The target is a DUF4388 domain-containing protein from Thiothrix.

Target sequence: MPNRDYHPYLVLWNGLMDAVVQKLSGTFLIATHDNASCRFALEKGRLTHCTFSRLHGEDALLAFTTIQAGRYSFNQQTYPFRSVAMVAHERAVELLGLPAEPEVKPSAPAGPKPVSGSLFTKEEMEALFGKFYFE

Starting minibinder sequence: SSSASAAELLEIMRRDLEILQSSDSEISEMLAAMLKDMLDDFEDLSSKSATEAKEEAEEELIKEMEQFSDELLDYKKKLKAQQ

In silico complex, binder last:
């Protein structure tokens, strides 16, 4: 149980995707409940770098998906990253389980809600829980 | 050599870590976690056998740490003014 108002992974993930959708430029900062740091560099909504603790790049992206709880903030100030922390935006979105465009939809029985895709509102995230999408 | 300069930088950053950890601010917590991870990353890297790749990684990390320390300067002044 975190001692602070830490958020579960899905809240952190949604916060990051909000910054992407809003096309923000700056740094998405995360402090995990166990005192590690994770940060993403964004340029006009595009992910350019990721560092998690001492991991960089795709290793850091994968580690981000393992966060149990944390706090986050977005800061317009740019912080430096090592060159090994560079990620391709499209690859980062793929690894985080987010499509750059709507997924191939199955022949749903007329329920638009079951169509997995680009729905990342806070309300719909809670209703659908990203686990269904991630799996 | 760059190791003497790195020793001074590490001392500054460890002091900055103490300042950030003494604050109850949410952003101070996040910056402290970042600073601690940079210091740990450097310690891990420095403990490895000398190679050309290690030396290049150390130089890049020192540059990152210097830039981070410089960008913290205004925030540290802000913290002192509030306290």
């Amino acid at each position: 149980m975190p001692n602070r108002d830490y958020h579960p992974y899905l809240v952190l993930w949604n916060g990051l995707m909000d910054a992407v959708v809003q096309k923000l430029s700056g740094t998405f900062l995360i402090a995990t409940h166990d005192n590690a740091s994770c940060r993403f560099a964004l340029e006009k909504g595009r992910l350019t770098h990721c560092t998690f603790s001492r991991l960089h790049g795709e290793d850091a992206l994968l580690a981000f998906t393992t966060i149990q709880a944390g706090r986050y903030s977005f800061n317009q100030q740019t912080y430096p990253f090592r060159s090994v922390a560079m990620v391709a935006h499209e690859r980062a979105v793929e690894l985080l389980g987010l499509p750059a465009e709507p997924e191939v939809k199955p022949s749903a029985p007329a329920g638009p809600k079951p169509v997995s895709g680009s729905l990342f509102t806070k309300e719909e995230m809670e209703a659908l829980f990203g686990k269904f999408y991630f799996e | 050599s760059s190791s003497a300069s790195a020793a001074e930088l590490l001392e500054i950053m460890r002091r900055d870590l103490e300042i950030l950890q003494s604050s109850d601010s949410e952003i101070s917590e996040m910056l402290a976690a970042m600073l601690k991870d940079m210091l740990d990353d450097f310690e891990d890297l420095s403990s490895k056998s000398a190679t050309e790749a290690k030396e290049e990684a150390e130089e890049e990390l020192i540059k990152e740490m210097e830039q981070f320390s410089d960008e913290l300067l205004d925030y540290k002044k802000k913290l002192k003014a509030q306290q």

All structures and outcomes described here are computed predictions, and none has been tested in the laboratory.

The first round combines Asp41Lys in the binder's second helix with Phe68Tyr in its third, and computed binding goes down. One substitution reverses a charge and the other adds a hydroxyl to an aromatic ring. Neither the starting design nor the variant can be placed reliably on the target, so contacts cannot explain the decline.

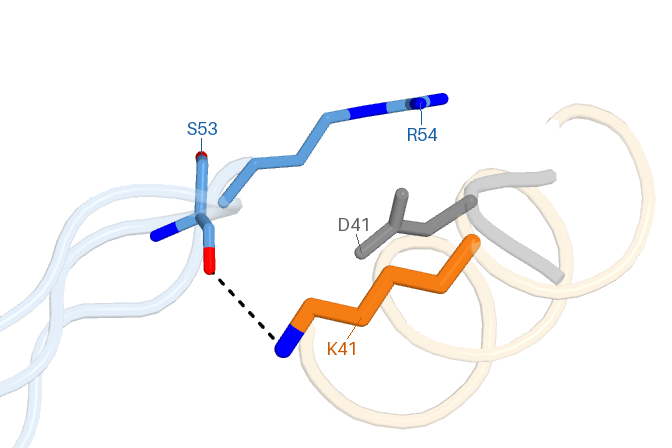
Asp41Lys near target Ser53 and Arg54, with the old binder overlaid on the new pose; in the close-ups, old side chains are gray, new ones orange and target residues blue. These views use one predicted model apiece and draw its polar contacts as dashes; some don't hold up in repeat predictions, and the text doesn't count them.

Ala33Gly and Glu60Gln, in the second and third helices respectively, are together predicted to impair binding. Glycine tends to destabilize a helix and glutamine removes a negative charge, but with the binder's position still uncertain, neither can be identified as the cause.

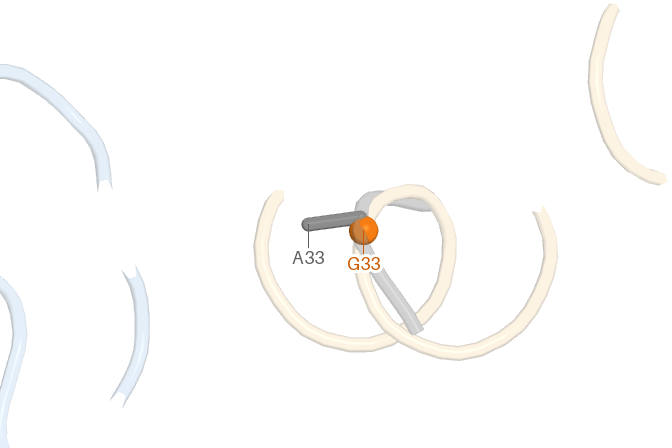
Ala33Gly, with the old binder overlaid on the new pose and no target residue near enough to draw.

With Glu29Val and Glu71Thr, computed binding is essentially unchanged. Each helix exchanges an acid for a short, branched side chain, and no dependable binding mode emerges. The starting sequence remains the best design so far.

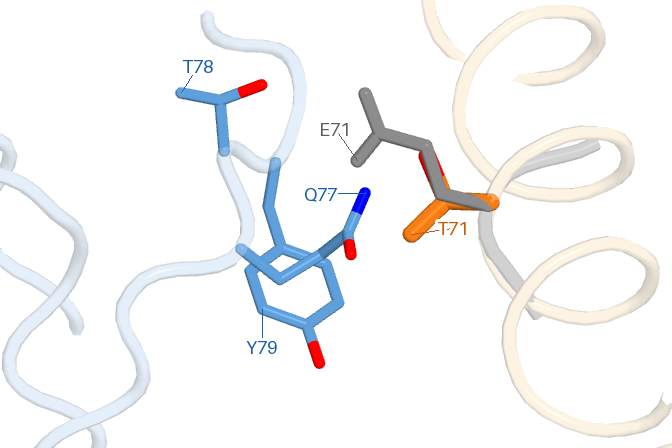
Glu71Thr near target Gln77, Thr78 and Tyr79, with the old binder overlaid on the new pose.

The next round introduces Glu26Leu and Ile27Met, neighbors in the second helix, and is predicted to improve binding. The binder now settles into a defined position. Its Leu26 rests against target Arg71, while Met27 only grazes target Ser73, Asn75 and Tyr79. Leucine may suit the hydrocarbon portion of the arginine side chain, although the two substitutions are not tested separately. Both are carried forward.

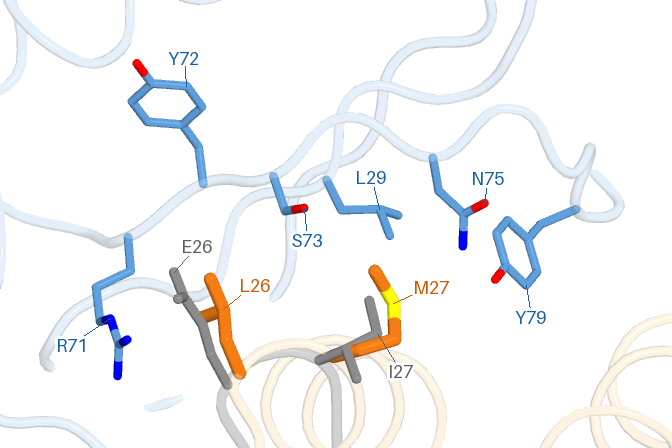
Glu26Leu and Ile27Met with target Leu29, Arg71, Tyr72, Ser73, Asn75 and Tyr79.

When Asp37His is paired with Leu61Tyr, computed binding goes down sharply. In the best design so far, binder Asp37 hydrogen-bonds to both the backbone and the side chain of target Ser37 and lies against target Ser53. Binder Leu61, in the third helix, just brushes target Arg82. The variant has no reliable placement, possibly because histidine cannot reproduce the aspartate's hydrogen bonds, though the larger tyrosine may also interfere.

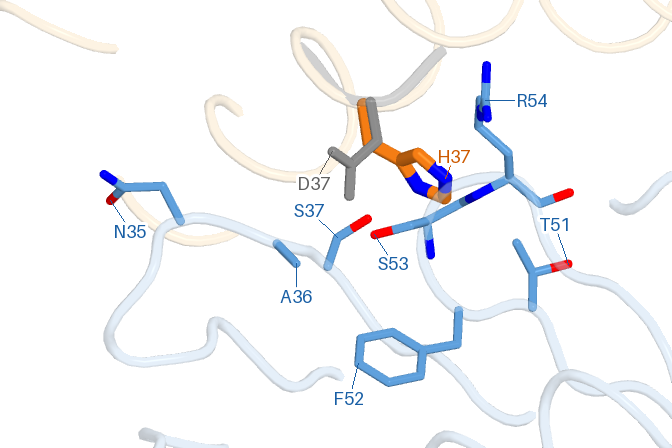
Asp37His near target Ser37, Ser53 and Arg54, with the variant overlaid on the earlier pose.

Asp37Lys alone is predicted to be very harmful. The binder again loses its defined position, and this time the loss can be assigned to one residue. Aspartate is short and accepts hydrogen bonds, which suits the backbone and hydroxyl of target Ser37. Lysine is a long, positively charged donor and presumably cannot take over that role.

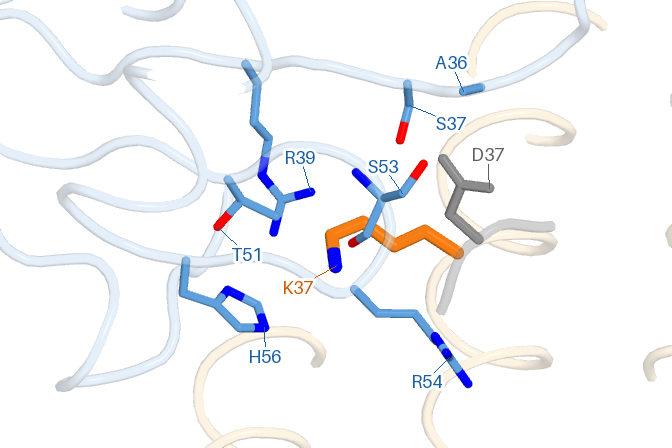
Asp37Lys near target Ser37, Arg39, Ser53 and Arg54, with the variant overlaid on the earlier pose.

Met30Ala, another single substitution in the second helix, is predicted to impair binding. Binder Met30 covers a patch of the target's strands formed by Leu29, Ile30, Tyr72 and Ser73. With alanine, the placement becomes uncertain, suggesting that a methyl group is too small to fill this largely nonpolar site.

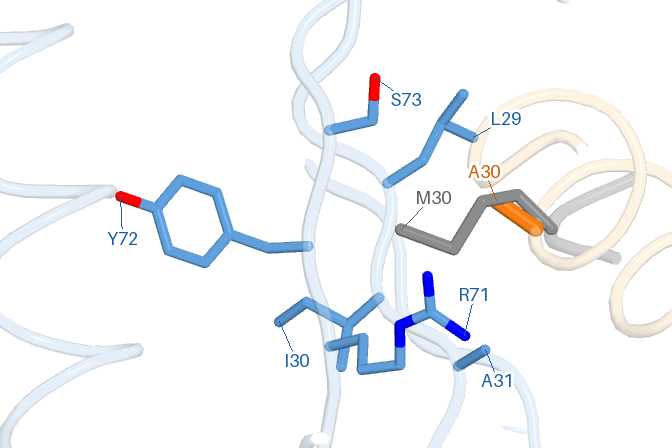
Met30Ala with target Leu29, Ile30, Tyr72 and Ser73.

A round combining Glu29Lys and Leu61Trp brings a large fall in computed binding. Binder Glu29 lies against target Ala31 and forms a salt bridge with target Arg71, so a lysine there would face a like charge. Tryptophan meanwhile adds considerable bulk where Leu61 has only a glancing contact with target Arg82. Either could explain why the variant cannot be positioned with confidence.

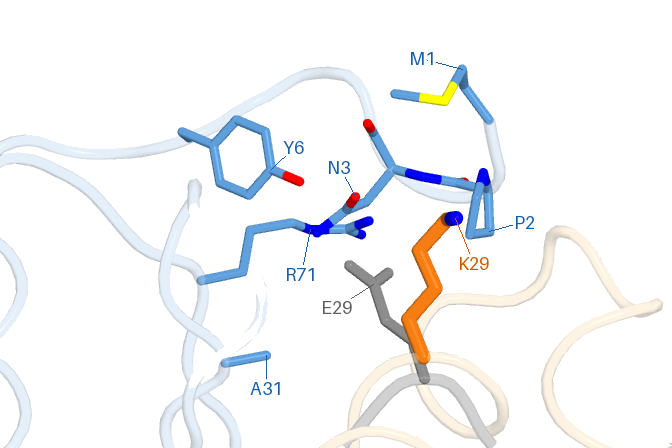
Glu29Lys near target Tyr6, Ala31 and Arg71, with the variant overlaid on the earlier pose.

Met30Lys together with Asp41Trp is predicted to impair binding severely, and no reliable complex results. Lysine brings a charge to the patch around target Leu29 and Tyr72 that methionine covered. Binder Asp41 sits against target Arg54 and forms a salt bridge with target Arg82, an ion pair that tryptophan cannot make. Both changes look chemically unfavorable, and their shares are unknown.

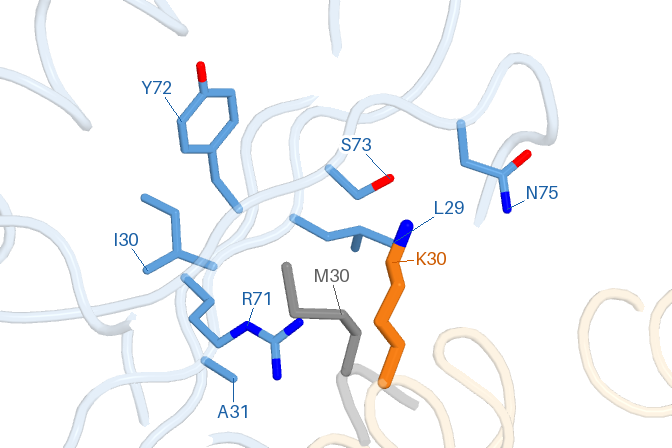
Met30Lys near target Leu29, Ile30, Tyr72 and Ser73, with the variant overlaid on the earlier pose.

For Glu29Ser with Gln67Asp, computed binding goes down. The binder keeps a defined position, and its Ser29 hydrogen-bonds to target Arg71, but the glutamate's salt bridge and its contact with target Ala31 are gone. In the third helix, Asp67 lies against target Pro80 just as glutamine did. The contacts point toward position 29, although aspartate's poorer fit to a helix could contribute.

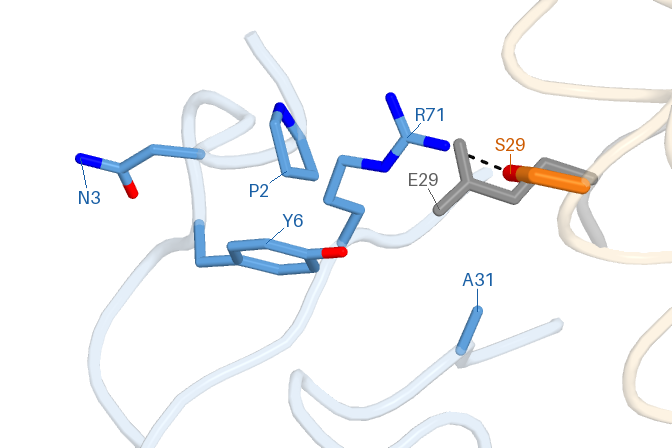
Glu29Ser with target Tyr6, Ala31 and Arg71.

The pair Leu26Lys and Asp37Glu is predicted to be strongly harmful, leaving the binding mode unresolved. Lysine puts a positive charge where leucine rested on target Arg71. Glutamate preserves the charge at binder position 37, but its extra methylene may carry the carboxylate beyond the spot where it can hydrogen-bond to target Ser37. That would fit the histidine and lysine results, though this round does not isolate it.

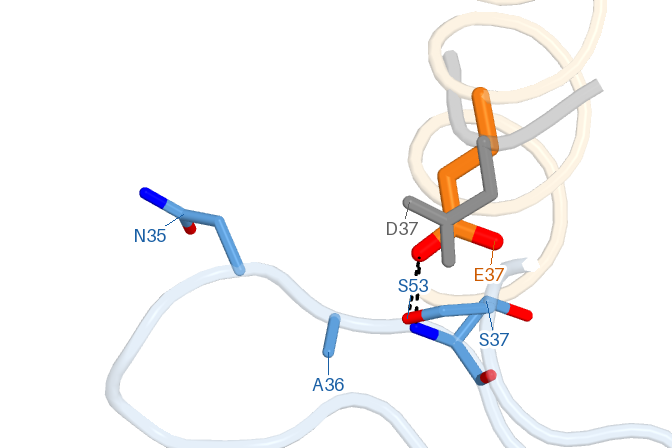
Asp37Glu with target Asn35, Ala36, Ser37 and Ser53.

Met34Trp and Asp44Met, both in the second helix, are predicted to impair binding. Binder Met34 nestles among target Leu29, Arg39 and Tyr79, and Asp44 forms a salt bridge with target Arg54. The variant's position is uncertain. A rigid indole may not fit where flexible methionine does, and a neutral residue at position 44 gives up the attraction to the arginine.

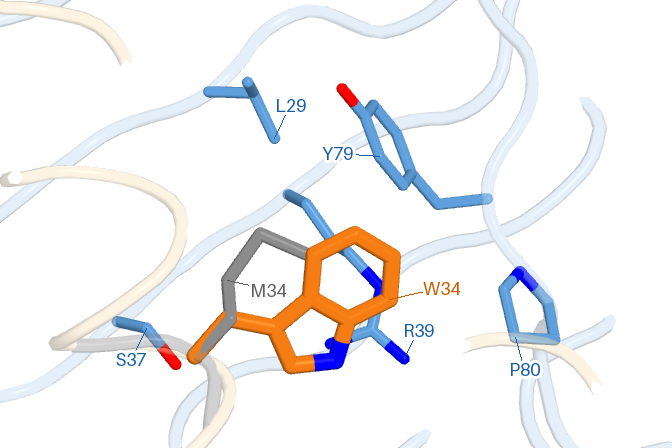
Met34Trp near target Leu29, Arg39 and Tyr79, with the variant overlaid on the earlier pose.

With Met30Ile alone, computed binding goes up substantially. Isoleucine keeps the contacts with target Leu29, Tyr72 and Ser73 and gives up the one with target Ile30, while binder Glu29 newly reaches target Tyr6. The contacts alone hardly explain so large a gain. Taken with the alanine result, it suggests that the site favors nonpolar bulk in a compact, less flexible form. This variant becomes the best design so far.

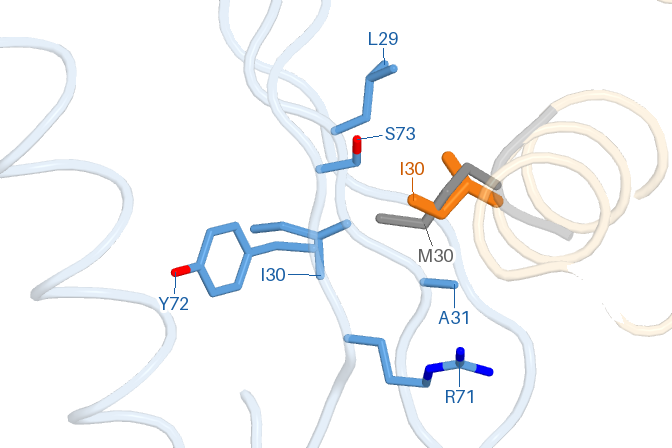
Met30Ile with target Leu29, Ile30, Tyr72 and Ser73.

The following round makes Leu26Phe and Met27Leu, and computed binding goes down steeply. Phenylalanine reaches more of the target than leucine did, adding Tyr72 and Ser73 to Arg71. However, binder Met27 had come to rest on target Leu29, and its replacement only skims target Leu29 and Asn75. Binder Glu29 also loses its packing against target Tyr6. The larger ring may displace the helix, or the methionine's reach may be missed.

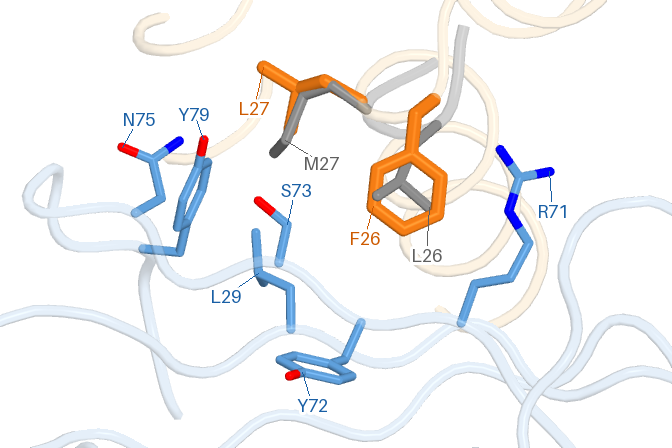
Leu26Phe and Met27Leu with target Leu29, Arg71, Tyr72, Ser73 and Asn75.

Leu26Ala combined with Ala33Gln is predicted to impair binding greatly. Alanine at position 26 scarcely reaches target Arg71. At position 33, where alanine lay against target Ser37, glutamine also contacts target Asn35 and Ala36 and hydrogen-bonds to the Asn35 backbone. These additions may fail to repay the loss of leucine, or glutamine may itself crowd a close approach between helix and target.

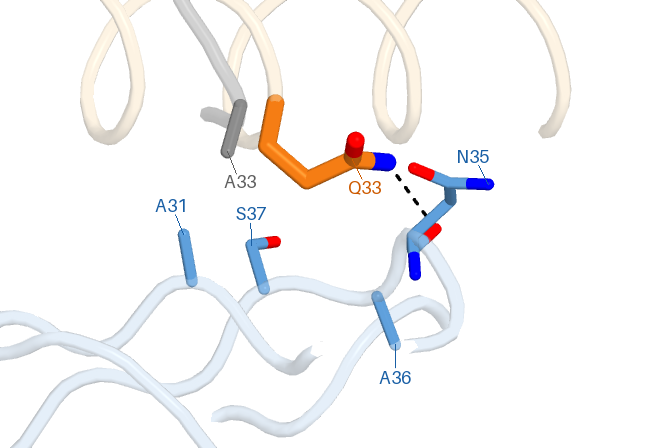
Leu26Ala's partner substitution, Ala33Gln, with target Ala31, Asn35, Ala36 and Ser37.

Glu29Trp and Asp44Gln make up the next round, which is predicted to be very harmful. By now binder Glu29 forms salt bridges with target Arg4 and Arg71 and a hydrogen bond with target Tyr6. Tryptophan lies against target Tyr6, Ala31 and Arg71 but makes none of those polar bonds. Gln44 replaces the salt bridge to target Arg54 with a hydrogen bond. Binder Met27 gains contact with target Asn75, which apparently does not offset the removal of acids facing arginines.

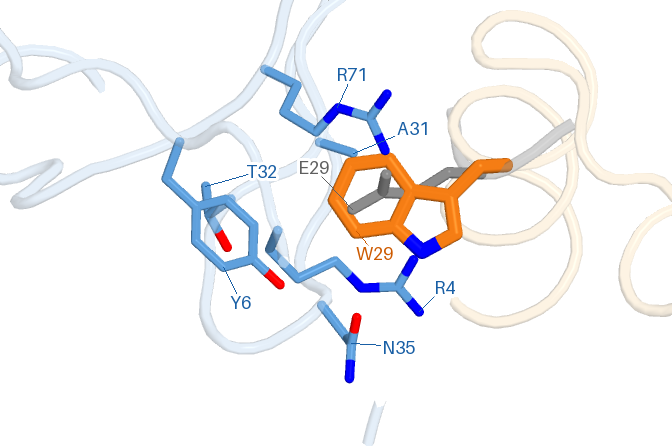
Glu29Trp with target Arg4, Tyr6, Ala31 and Arg71.

Ala50Pro with Glu71Ile is predicted to be helpful. Binder position 50 lies in a loop and has no lasting contact with the target before or after. In the third helix, Ile71 gives up the glutamate's hydrogen bond to target Gln77, stays against that residue and adds contact with target Tyr79. Nonpolar packing on the ring is a plausible source of the gain, but proline could also help by stiffening the loop. The earlier threonine at position 71, tried without a defined pose, offers little comparison. Both substitutions are kept.

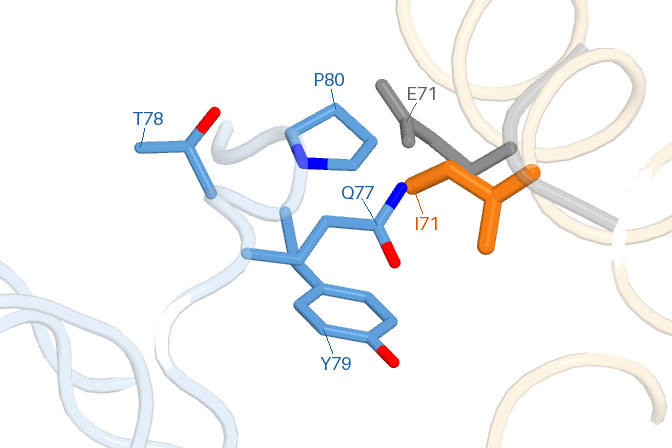
Glu71Ile with target Gln77, Thr78, Tyr79 and Pro80.

With Asp41Glu and Lys76Leu, computed binding stays about level. Binder Glu41 preserves the contact with target Arg54 and the salt bridge to target Arg82, suggesting that either acid can serve here. Position 76, in the third helix, makes no persistent target contact with either side chain. Elsewhere, binder Glu64 gains a salt bridge to target Arg82, while Glu60 loses its packing and backbone hydrogen bond with target Ser83. Neither substitution is retained.

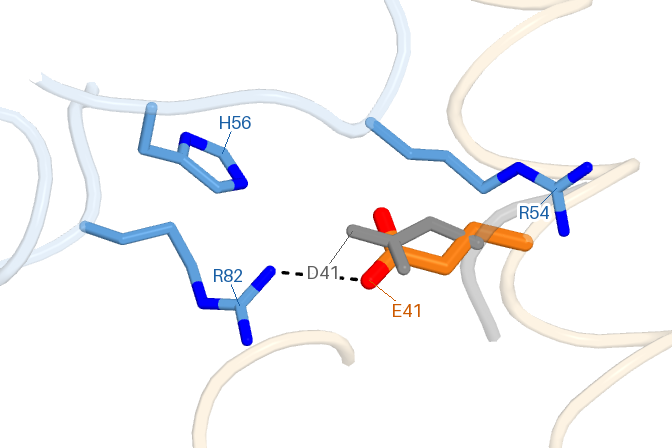
Asp41Glu with target Arg54, His56 and Arg82.

The best design overall carries Glu26Leu, Ile27Met, Met30Ile, Ala50Pro and Glu71Ile. It is predicted to bind far better than the starting design, and its interface is modelled with confidence.

Final sequence: SSSASAAELLEIMRRDLEILQSSDSLMSEILAAMLKDMLDDFEDLSSKSPTEAKEEAEEELIKEMEQFSDILLDYKKKLKAQQ

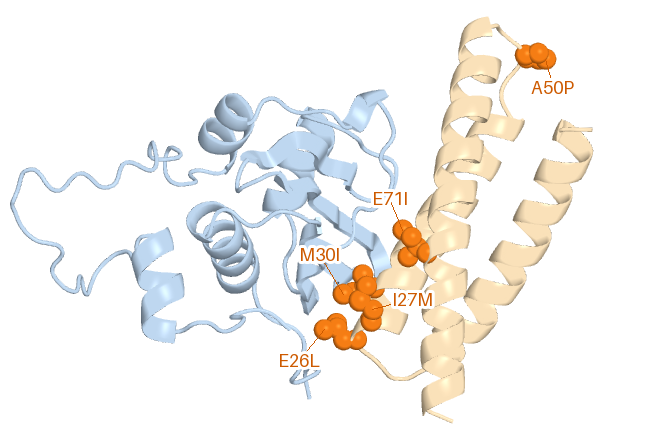
The final complex, with the target pale blue, the binder pale orange and side chains that differ from the start shown as orange spheres.

Against this target, the predictions favor a second helix that lays moderately sized nonpolar residues across the strands. The clearest preference is for isoleucine at binder position 30, against target Leu29 and Tyr72. Leu26 on target Arg71, the small Ala33 on target Ser37 and Met34 among target Leu29, Arg39 and Tyr79 complete this face, though these positions are changed only in pairs. From the third helix, Phe68 and Ile71 cover target Tyr79, and Gln67 rests on target Pro80.

Around this packing, the predictions favor acids. Binder Asp37 supplies a short hydrogen-bond acceptor for target Ser37, and no replacement tried matches it. Binder Glu29 pairs with target Arg71 and Tyr6, Asp44 with target Arg54, and Asp41 with target Arg82, where glutamate also appears acceptable. In the final model, binder Glu60 engages target Arg82 and Ser83, and Glu64 engages target Arg39.

The changes most clearly disfavored are lysine at position 37 and alanine at position 30. The paired rounds also argue against neutralizing or reversing the acids that face arginines, putting charge on the nonpolar face, and introducing large aromatic rings at positions 26, 29, 34, 41 or 61. Additional contacts do not by themselves improve predicted binding, which appears to depend more on matching each side chain's size and charge to its site.